Side-chain variants of a nanobody against a DUF4065 domain-containing protein

The target, a DUF4065 domain-containing protein from the TACK group: MLSSTLNPVRRAEILSSFVKFLSEAGFRFDLEDFDSRLKLQKYVFLARKFGLDLGYKFSMYIRGPYSPDLAQDYYNLPERGADILDSFDRKGFLELVRGKDGAWLEVAATILMIYEDTSDLSWAIERTSELKPWISKERIEEIVRDLDNAGLI

The starting nanobody (VHH): QVQLVETGGGLVQPGGSLRLSCTASGYTSDAVMLNWVRQAPGKGLEWLSGIEVGGGITYYVDSVKGRFTISRDNAKNTLYLQMNSLQPDDTAVYFCARLDRLRIERGYRLYWGQGTQVTVSS

Modelled complex:
Amino acid sequence: MLSSTLNPVRRAEILSSFVKFLSEAGFRFDLEDFDSRLKLQKYVFLARKFGLDLGYKFSMYIRGPYSPDLAQDYYNLPERGADILDSFDRKGFLELVRGKDGAWLEVAATILMIYEDTSDLSWAIERTSELKPWISKERIEEIVRDLDNAGLI
Amino acid sequence: QVQLVETGGGLVQPGGSLRLSCTASGYTSDAVMLNWVRQAPGKGLEWLSGIEVGGGITYYVDSVKGRFTISRDNAKNTLYLQMNSLQPDDTAVYFCARLDRLRIERGYRLYWGQGTQVTVSS
């Protein structure tokens, strides 16, 4: 899969512009709010599927995919942004994430990360259900349909 | 196969401290992240803190950062949560949770302890 490697300064500048763009999805980043930081992790993870891959390495944590390097960058966001990559499908991304809550983001990202790793959608769904026992099967099925409609699975 | 047992809970007055321990039994070297999660009466689960197995980097939700400290002792297969400046709204059942990567099957599995009660009350 295509991946872009950026120097850390350029990466952080593009991240700064992406954070401002997320206002179009109804998201305003608040560094002092853990849930806000968690949501940003998921937005950056999902944006890879729409042509914006900043090269952050994600690992599976209990709250879904998470990158410590991304965290380091959003604690030090530069005031100056940079143009978001031309490859980024802004409309497709917004159609998927607008109106979605933190639980949706966490589950969607978890399914996608395991699916990317295994190429086995049924397994990814099963693993996600076991990792998030407080999320109903019906809710997971709804999220799977959203991902399917977007062409991500 | 992996079993997690929490100890160290109890009753403490506001402002007090407790140290929780979570001892793992059953062999595995596949752990990715060790975590503390709590459930207050009538509430959902709240993830509090985690520590990466590989790099030792620690993470905290804002409400406990500065008051709680996660650490581990690999030789004893034990995860710790030092809780200082406890307040009544810290009252909860505290669980350790261990996230493992499945190398053969691929994907991930989360193991849970049975929990230990922490009650902060005057």

The site combines a target loop, which carries M60, Y61, I62 and R63, with a helical surface that includes I114, D117, W123, R127 and L131. Binder residues from the framework and all three complementarity-determining regions (CDRs) gather around the loop, while CDR3 also extends over the helices. The framework makes further contacts with target F34 and W134. Residues are numbered sequentially along each chain, without an antibody numbering scheme. All structures and mutation effects described here come from computational prediction and have not been measured.

Each trial is made on, and compared with, the best design so far, called the baseline.

Trial 1 introduces L99V in CDR3, which is predicted to impair binding. The leucine lies against target M60 and Y61, whereas the valine touches I62 and L131. Elsewhere, binder Y59 gains a contact with target F34 and the backbone of binder G107 forms a hydrogen bond to target D117, but these gains do not offset the change. Valine is shorter and branches closer to the backbone, so it probably lacks the reach to cover the same part of the loop.

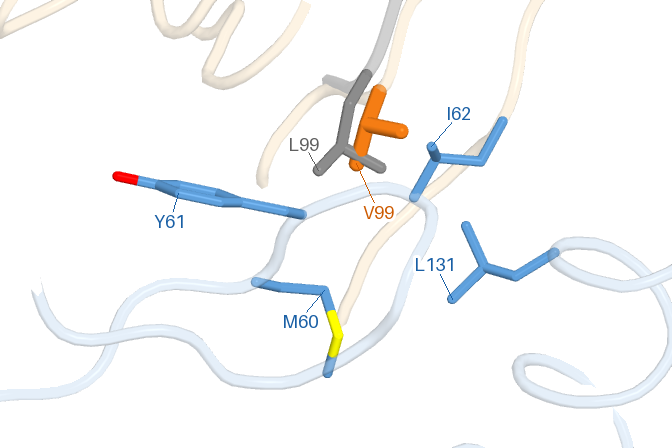
L99V is shown with target M60, Y61, I62 and L131, with the old side chain in gray, the new one in orange and the target residues in blue. Only one of the repeated predictions is pictured each time, with dashes for its possible hydrogen bonds; the text follows the consensus of the predictions, so the two can differ.

In trial 2, the CDR2 mutation E52D is predicted to improve binding. Both acids form a hydrogen bond to target Y61 and rest against it, while a salt bridge between binder R101 and target D117 disappears. These contacts do not explain the gain, although aspartate, one methylene shorter, may hold the same interaction with less flexibility to give up. E52D is carried into the baseline.

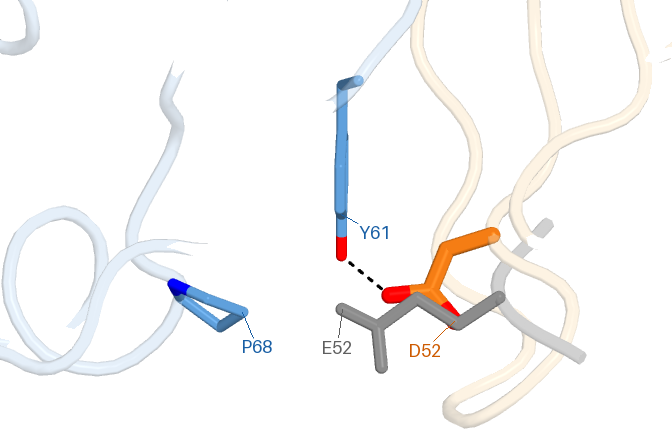
E52D is shown beside target Y61 and P68.

Trial 3 tests N35K in CDR1, and predicted binding is severely impaired. The asparagine sits against target I62, but the lysine variant cannot be placed on the target with confidence, so its contacts are unknown. A long, charged side chain is plausibly hard to accommodate next to this nonpolar residue.

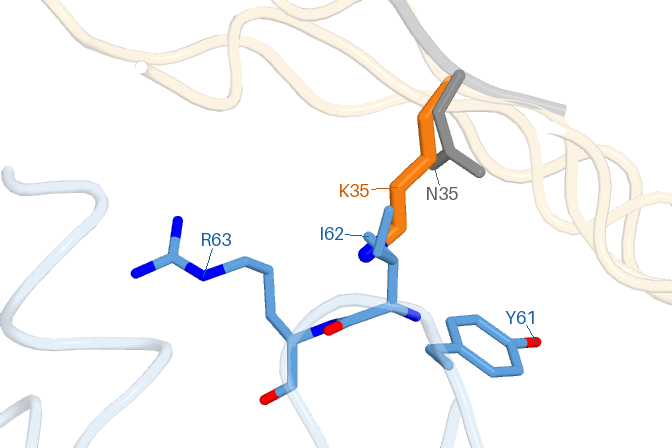
The N35K variant is laid onto the earlier design's pose, with target Y61, I62 and R63 drawn.

L110W, the CDR3 mutation of trial 4, is predicted to impair binding greatly. Binder L110 also contacts target I62, and no reliable complex emerges with tryptophan in its place. The large, rigid indole may not fit a space that suits leucine.

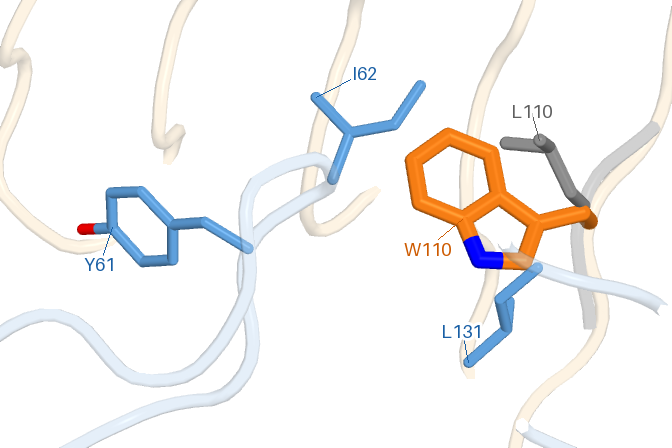
L110W appears with target Y61, I62 and L131.

Trial 5 makes Y108N in CDR3, which is expected to impair binding. The tyrosine spans target M60, I114 and L131, a hydrophobic patch where the loop meets the helices. Asparagine retains only M60, and the backbone hydrogen bond from binder R106 to target W123 is lost as well. A small polar amide seems a poor substitute for a ring that covers the patch.

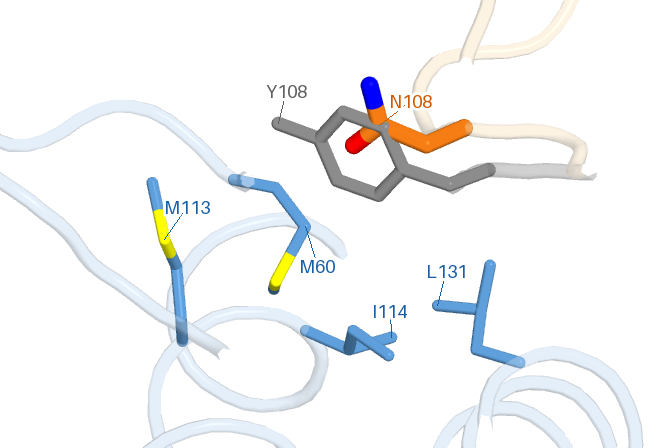
Y108N is drawn among target M60, M113, I114 and L131.

In trial 6, L99Y in CDR3 sharply impairs predicted binding. The baseline leucine touches target Y61, while the tyrosine variant has no dependable binding geometry. A larger, aromatic side chain might crowd the target loop, though there are no trustworthy new contacts to confirm this.

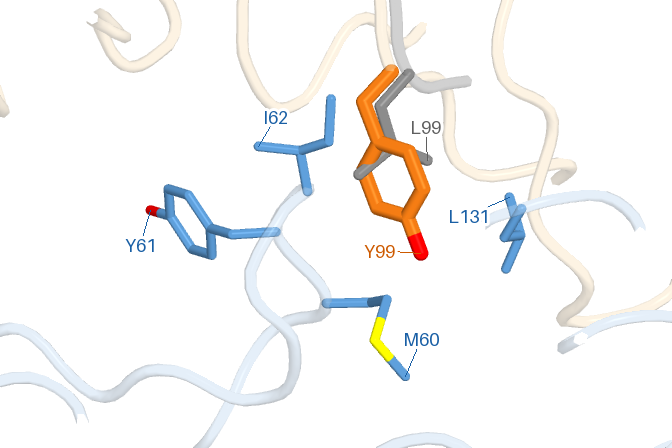
L99Y is shown with target M60, Y61, I62 and L131.

Trial 7 places L99T at the same position and is likewise predicted to impair binding severely. The leucine that met target Y61 is replaced by a short, polar residue, and the placement of the binder becomes uncertain. Threonine resembles valine in shape but carries a hydroxyl in place of a methyl group. Taken together, the valine, tyrosine and threonine variants suggest that this position depends on both the shape and the nonpolar character of leucine.

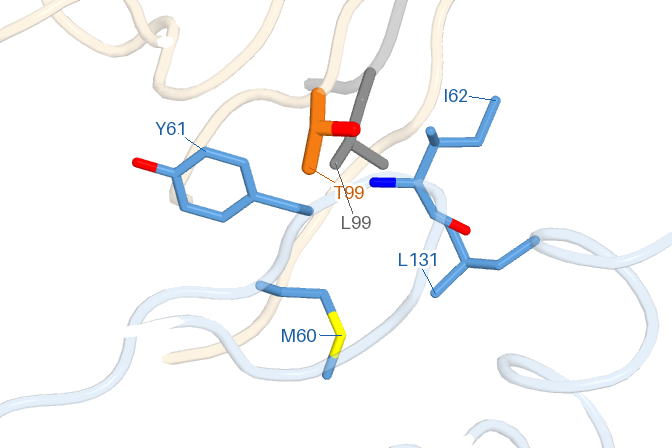
L99T is shown with target M60, Y61, I62 and L131.

For R109Q in CDR3, trial 8, the prediction is impaired binding. The arginine lies near target R127, an apparently unfavorable pairing of positive charges. Glutamine replaces that pairing with a hydrogen bond to R127, and the backbone of binder Y108 gains one to the same residue. The contacts therefore do not account for the result, which shows that relieving a local repulsion need not benefit the modelled interface as a whole.

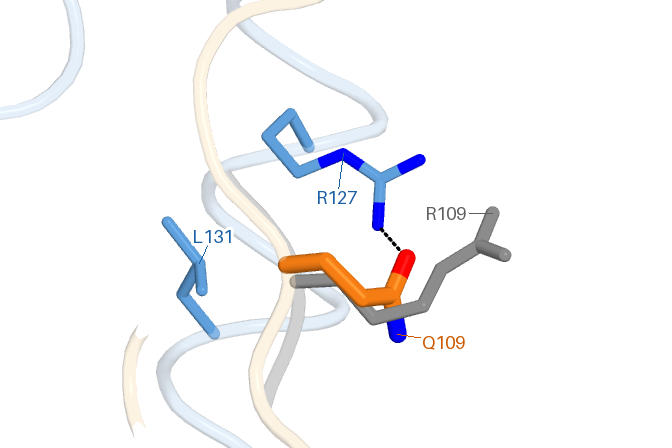
R109Q appears beside target R127 and L131.

Trial 9 introduces N35M in CDR1, with a large predicted impairment of binding. The asparagine contacts target I62, whereas the methionine variant yields no credible arrangement of the two proteins. Because methionine is uncharged, charge alone cannot explain the results at this position. Methionine and lysine are both longer than asparagine, so limited room is a more consistent interpretation.

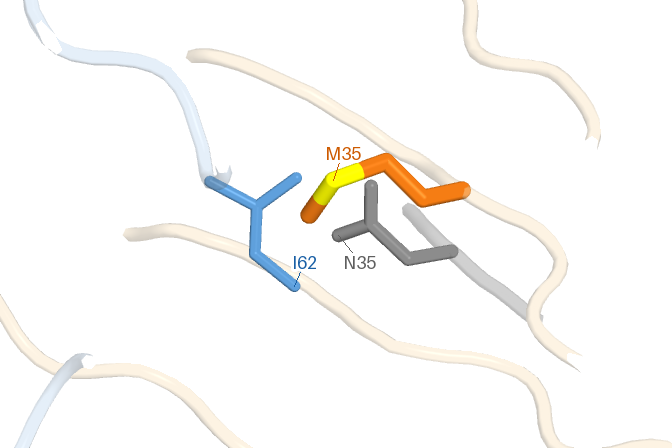
N35M is drawn next to target I62.

In trial 10, the CDR3 mutation L110Y is computed to impair binding strongly. Leucine rests on target I62, and where the tyrosine would sit cannot be established. Both aromatic replacements thus behave alike, which points to a preference for a compact aliphatic side chain beside I62.

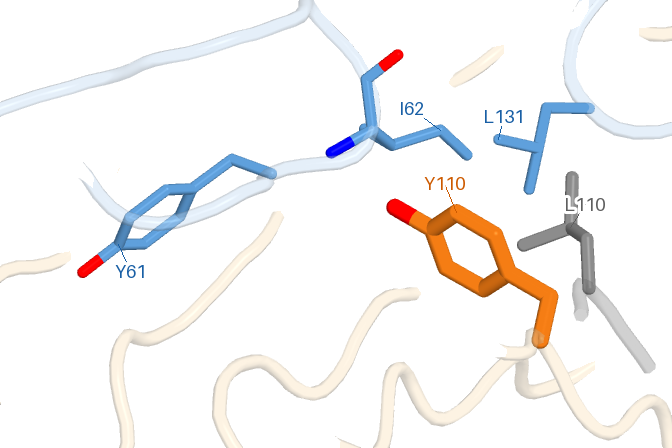
L110Y appears with target Y61, I62 and L131.

Trial 11 tests G107F in CDR3, and it is predicted to impair binding. The glycine only grazes target D117 and W123, while phenylalanine lies against W123 and R127. The added contact does not explain the decline. One possibility is that this stretch of CDR3 benefits from backbone conformations that glycine adopts more easily than other residues.

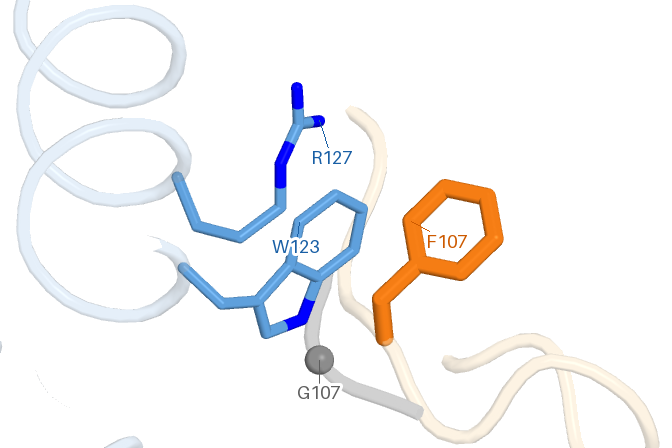
G107F is shown with target W123 and R127.

G55F in CDR2, trial 12, is predicted to improve binding. Neither the glycine nor the phenylalanine makes a consistent contact with the target, so direct packing offers no explanation. An indirect effect on the shape of CDR2 is possible but unconfirmed. G55F joins E52D in the baseline.

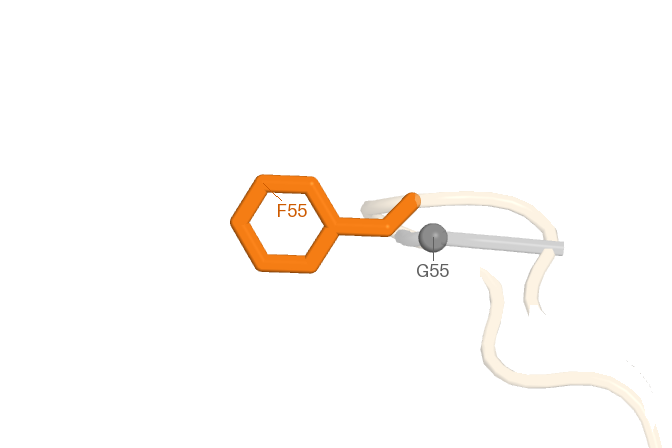
G55F is shown alone, as no target residue is close enough to be drawn.

Trial 13 makes R106S in CDR3, which impairs predicted binding. The arginine lies along target D117 and T118, forms a salt bridge with D117 and hydrogen-bonds through its backbone to W123. Serine makes only marginal contact with T118 and W123, and neighboring binder E105 loses its own backbone hydrogen bond to W123. The short side chain appears to loosen the hold of this CDR3 segment on the helices.

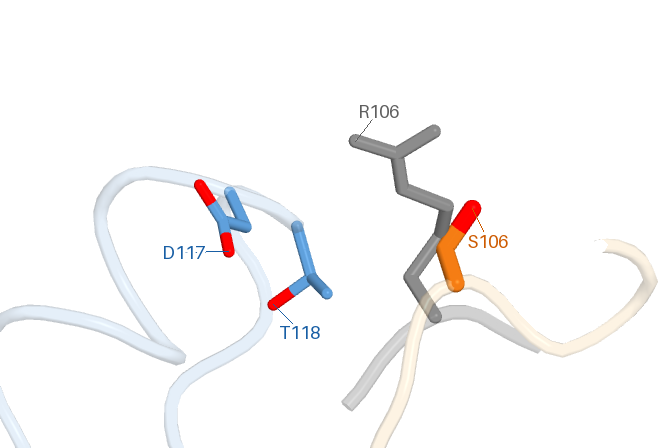
R106S is drawn beside target D117 and T118.

In trial 14, Y59F in CDR2 is expected to improve binding. The ring contacts target Y61 and Y66 with or without its hydroxyl. Elsewhere, binder Y108 gains a backbone hydrogen bond to target R127, and binder D62 loses its salt bridge with target R37. The ring seems to be the useful part of this residue, and the gain could reflect either removal of a polar group from an aromatic contact or a small shift across the interface. The baseline now carries E52D, G55F and Y59F.

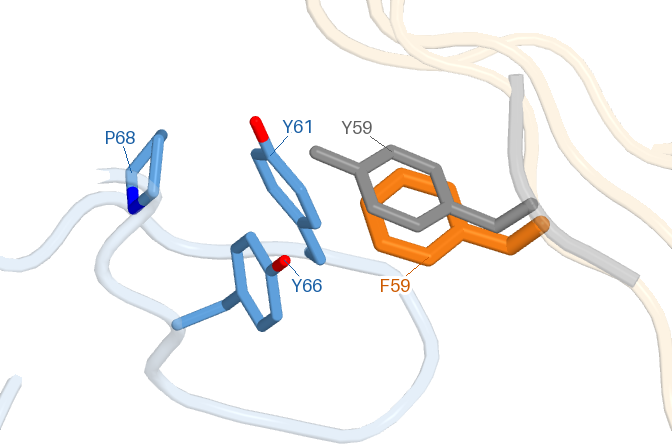
Y59F appears with target Y61, Y66 and P68.

Trial 15 introduces Y108F in CDR3 and leaves predicted binding essentially unchanged. Phenylalanine preserves the contacts with target M60, I114 and L131, although the backbone hydrogen bond to R127 is absent. Set against Y108N, this suggests that covering the hydrophobic patch matters more than the hydroxyl. The baseline retains Y108.

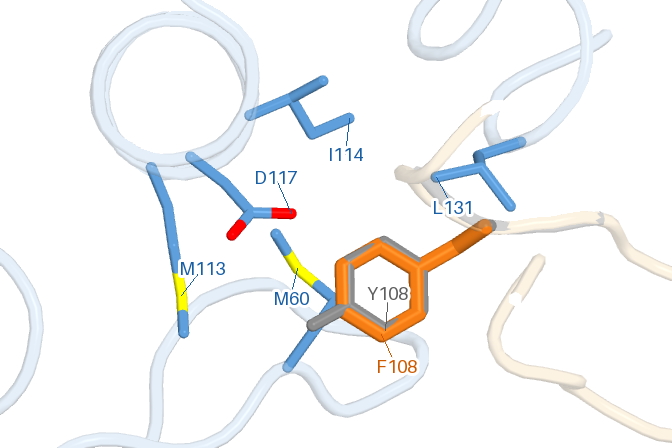
Y108F is drawn among target M60, M113, I114, D117 and L131.

M33L in CDR1, trial 16, is predicted to impair binding severely. Methionine and leucine both touch target Y61 and I62, so the identity of the contacts gives no reason for so large an effect. The unbranched, flexible methionine may follow the surface of the loop in a way that branched leucine cannot.

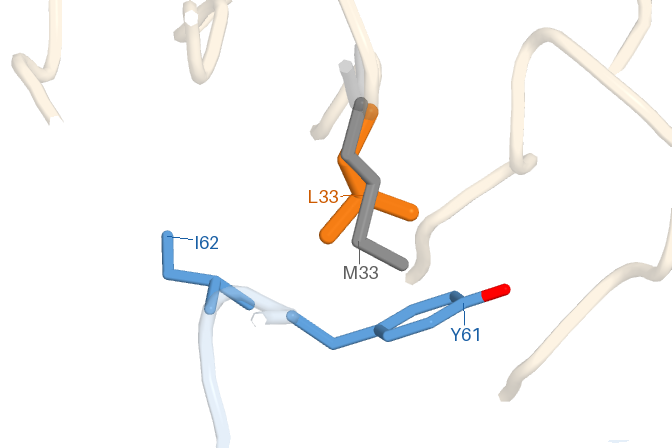
M33L is shown with target Y61 and I62.

Trial 17 tests R106M in CDR3, with no appreciable change in predicted binding. In this baseline the arginine rests against target D117, hydrogen-bonds to that residue's backbone and uses its own backbone to bond to W123. Methionine only brushes T118 and W123, much as serine does, but here binder E105 does not lose its hydrogen bond. A long side chain may therefore matter more than a positive charge, although the two mutations are tested on different baselines. R106 is retained.

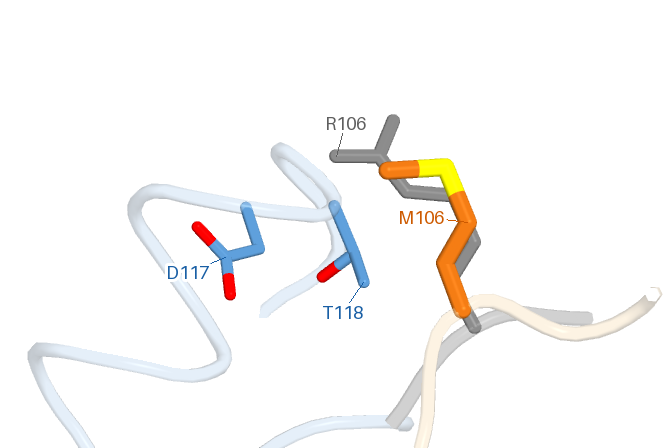
R106M is drawn beside target D117 and T118.

The best design overall combines E52D, G55F and Y59F, all in CDR2. It is predicted to bind far better than the starting nanobody, and its interface is modelled with confidence.

Its sequence is: QVQLVETGGGLVQPGGSLRLSCTASGYTSDAVMLNWVRQAPGKGLEWLSGIDVGFGITFYVDSVKGRFTISRDNAKNTLYLQMNSLQPDDTAVYFCARLDRLRIERGYRLYWGQGTQVTVSS

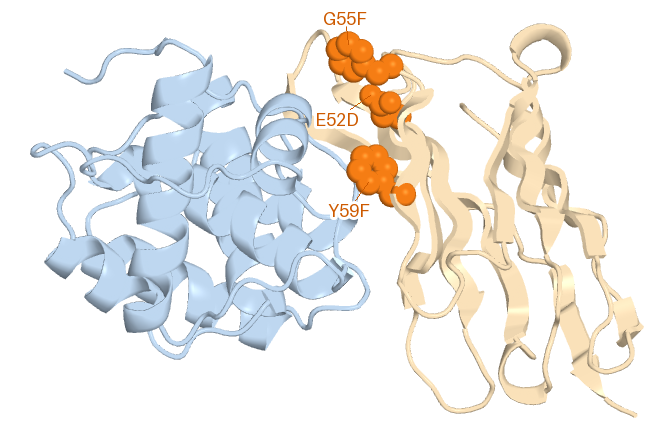
The whole final complex is shown with the target in pale blue, the binder in pale orange and the side chains that differ from the start as orange spheres.

The predictions favor, above all, a close fit around target Y61 and I62. On the binder this means methionine at 33, a compact asparagine at 35 and leucines at 99 and 110, where every replacement tried impairs predicted binding. Target Y61 is also best served by a short acid at binder position 52 and by phenylalanine at 59, which reaches target Y66 as well. Phenylalanine at binder position 55 is favored for reasons the contacts leave open. The binder's framework adds W47 against target F34, I62 and R63, and L45 and W112 against target W134, but these positions are untested.

Over the helices, the predictions favor tyrosine or phenylalanine at binder position 108 to cover target M60, I114 and L131, together with a long side chain such as arginine or methionine at 106, glycine at 107 and arginine at 109. They argue against longer side chains at 35, aromatic rings at 99, 107 or 110, short branched residues at 99, leucine at 33 and small polar residues at 106 or 108.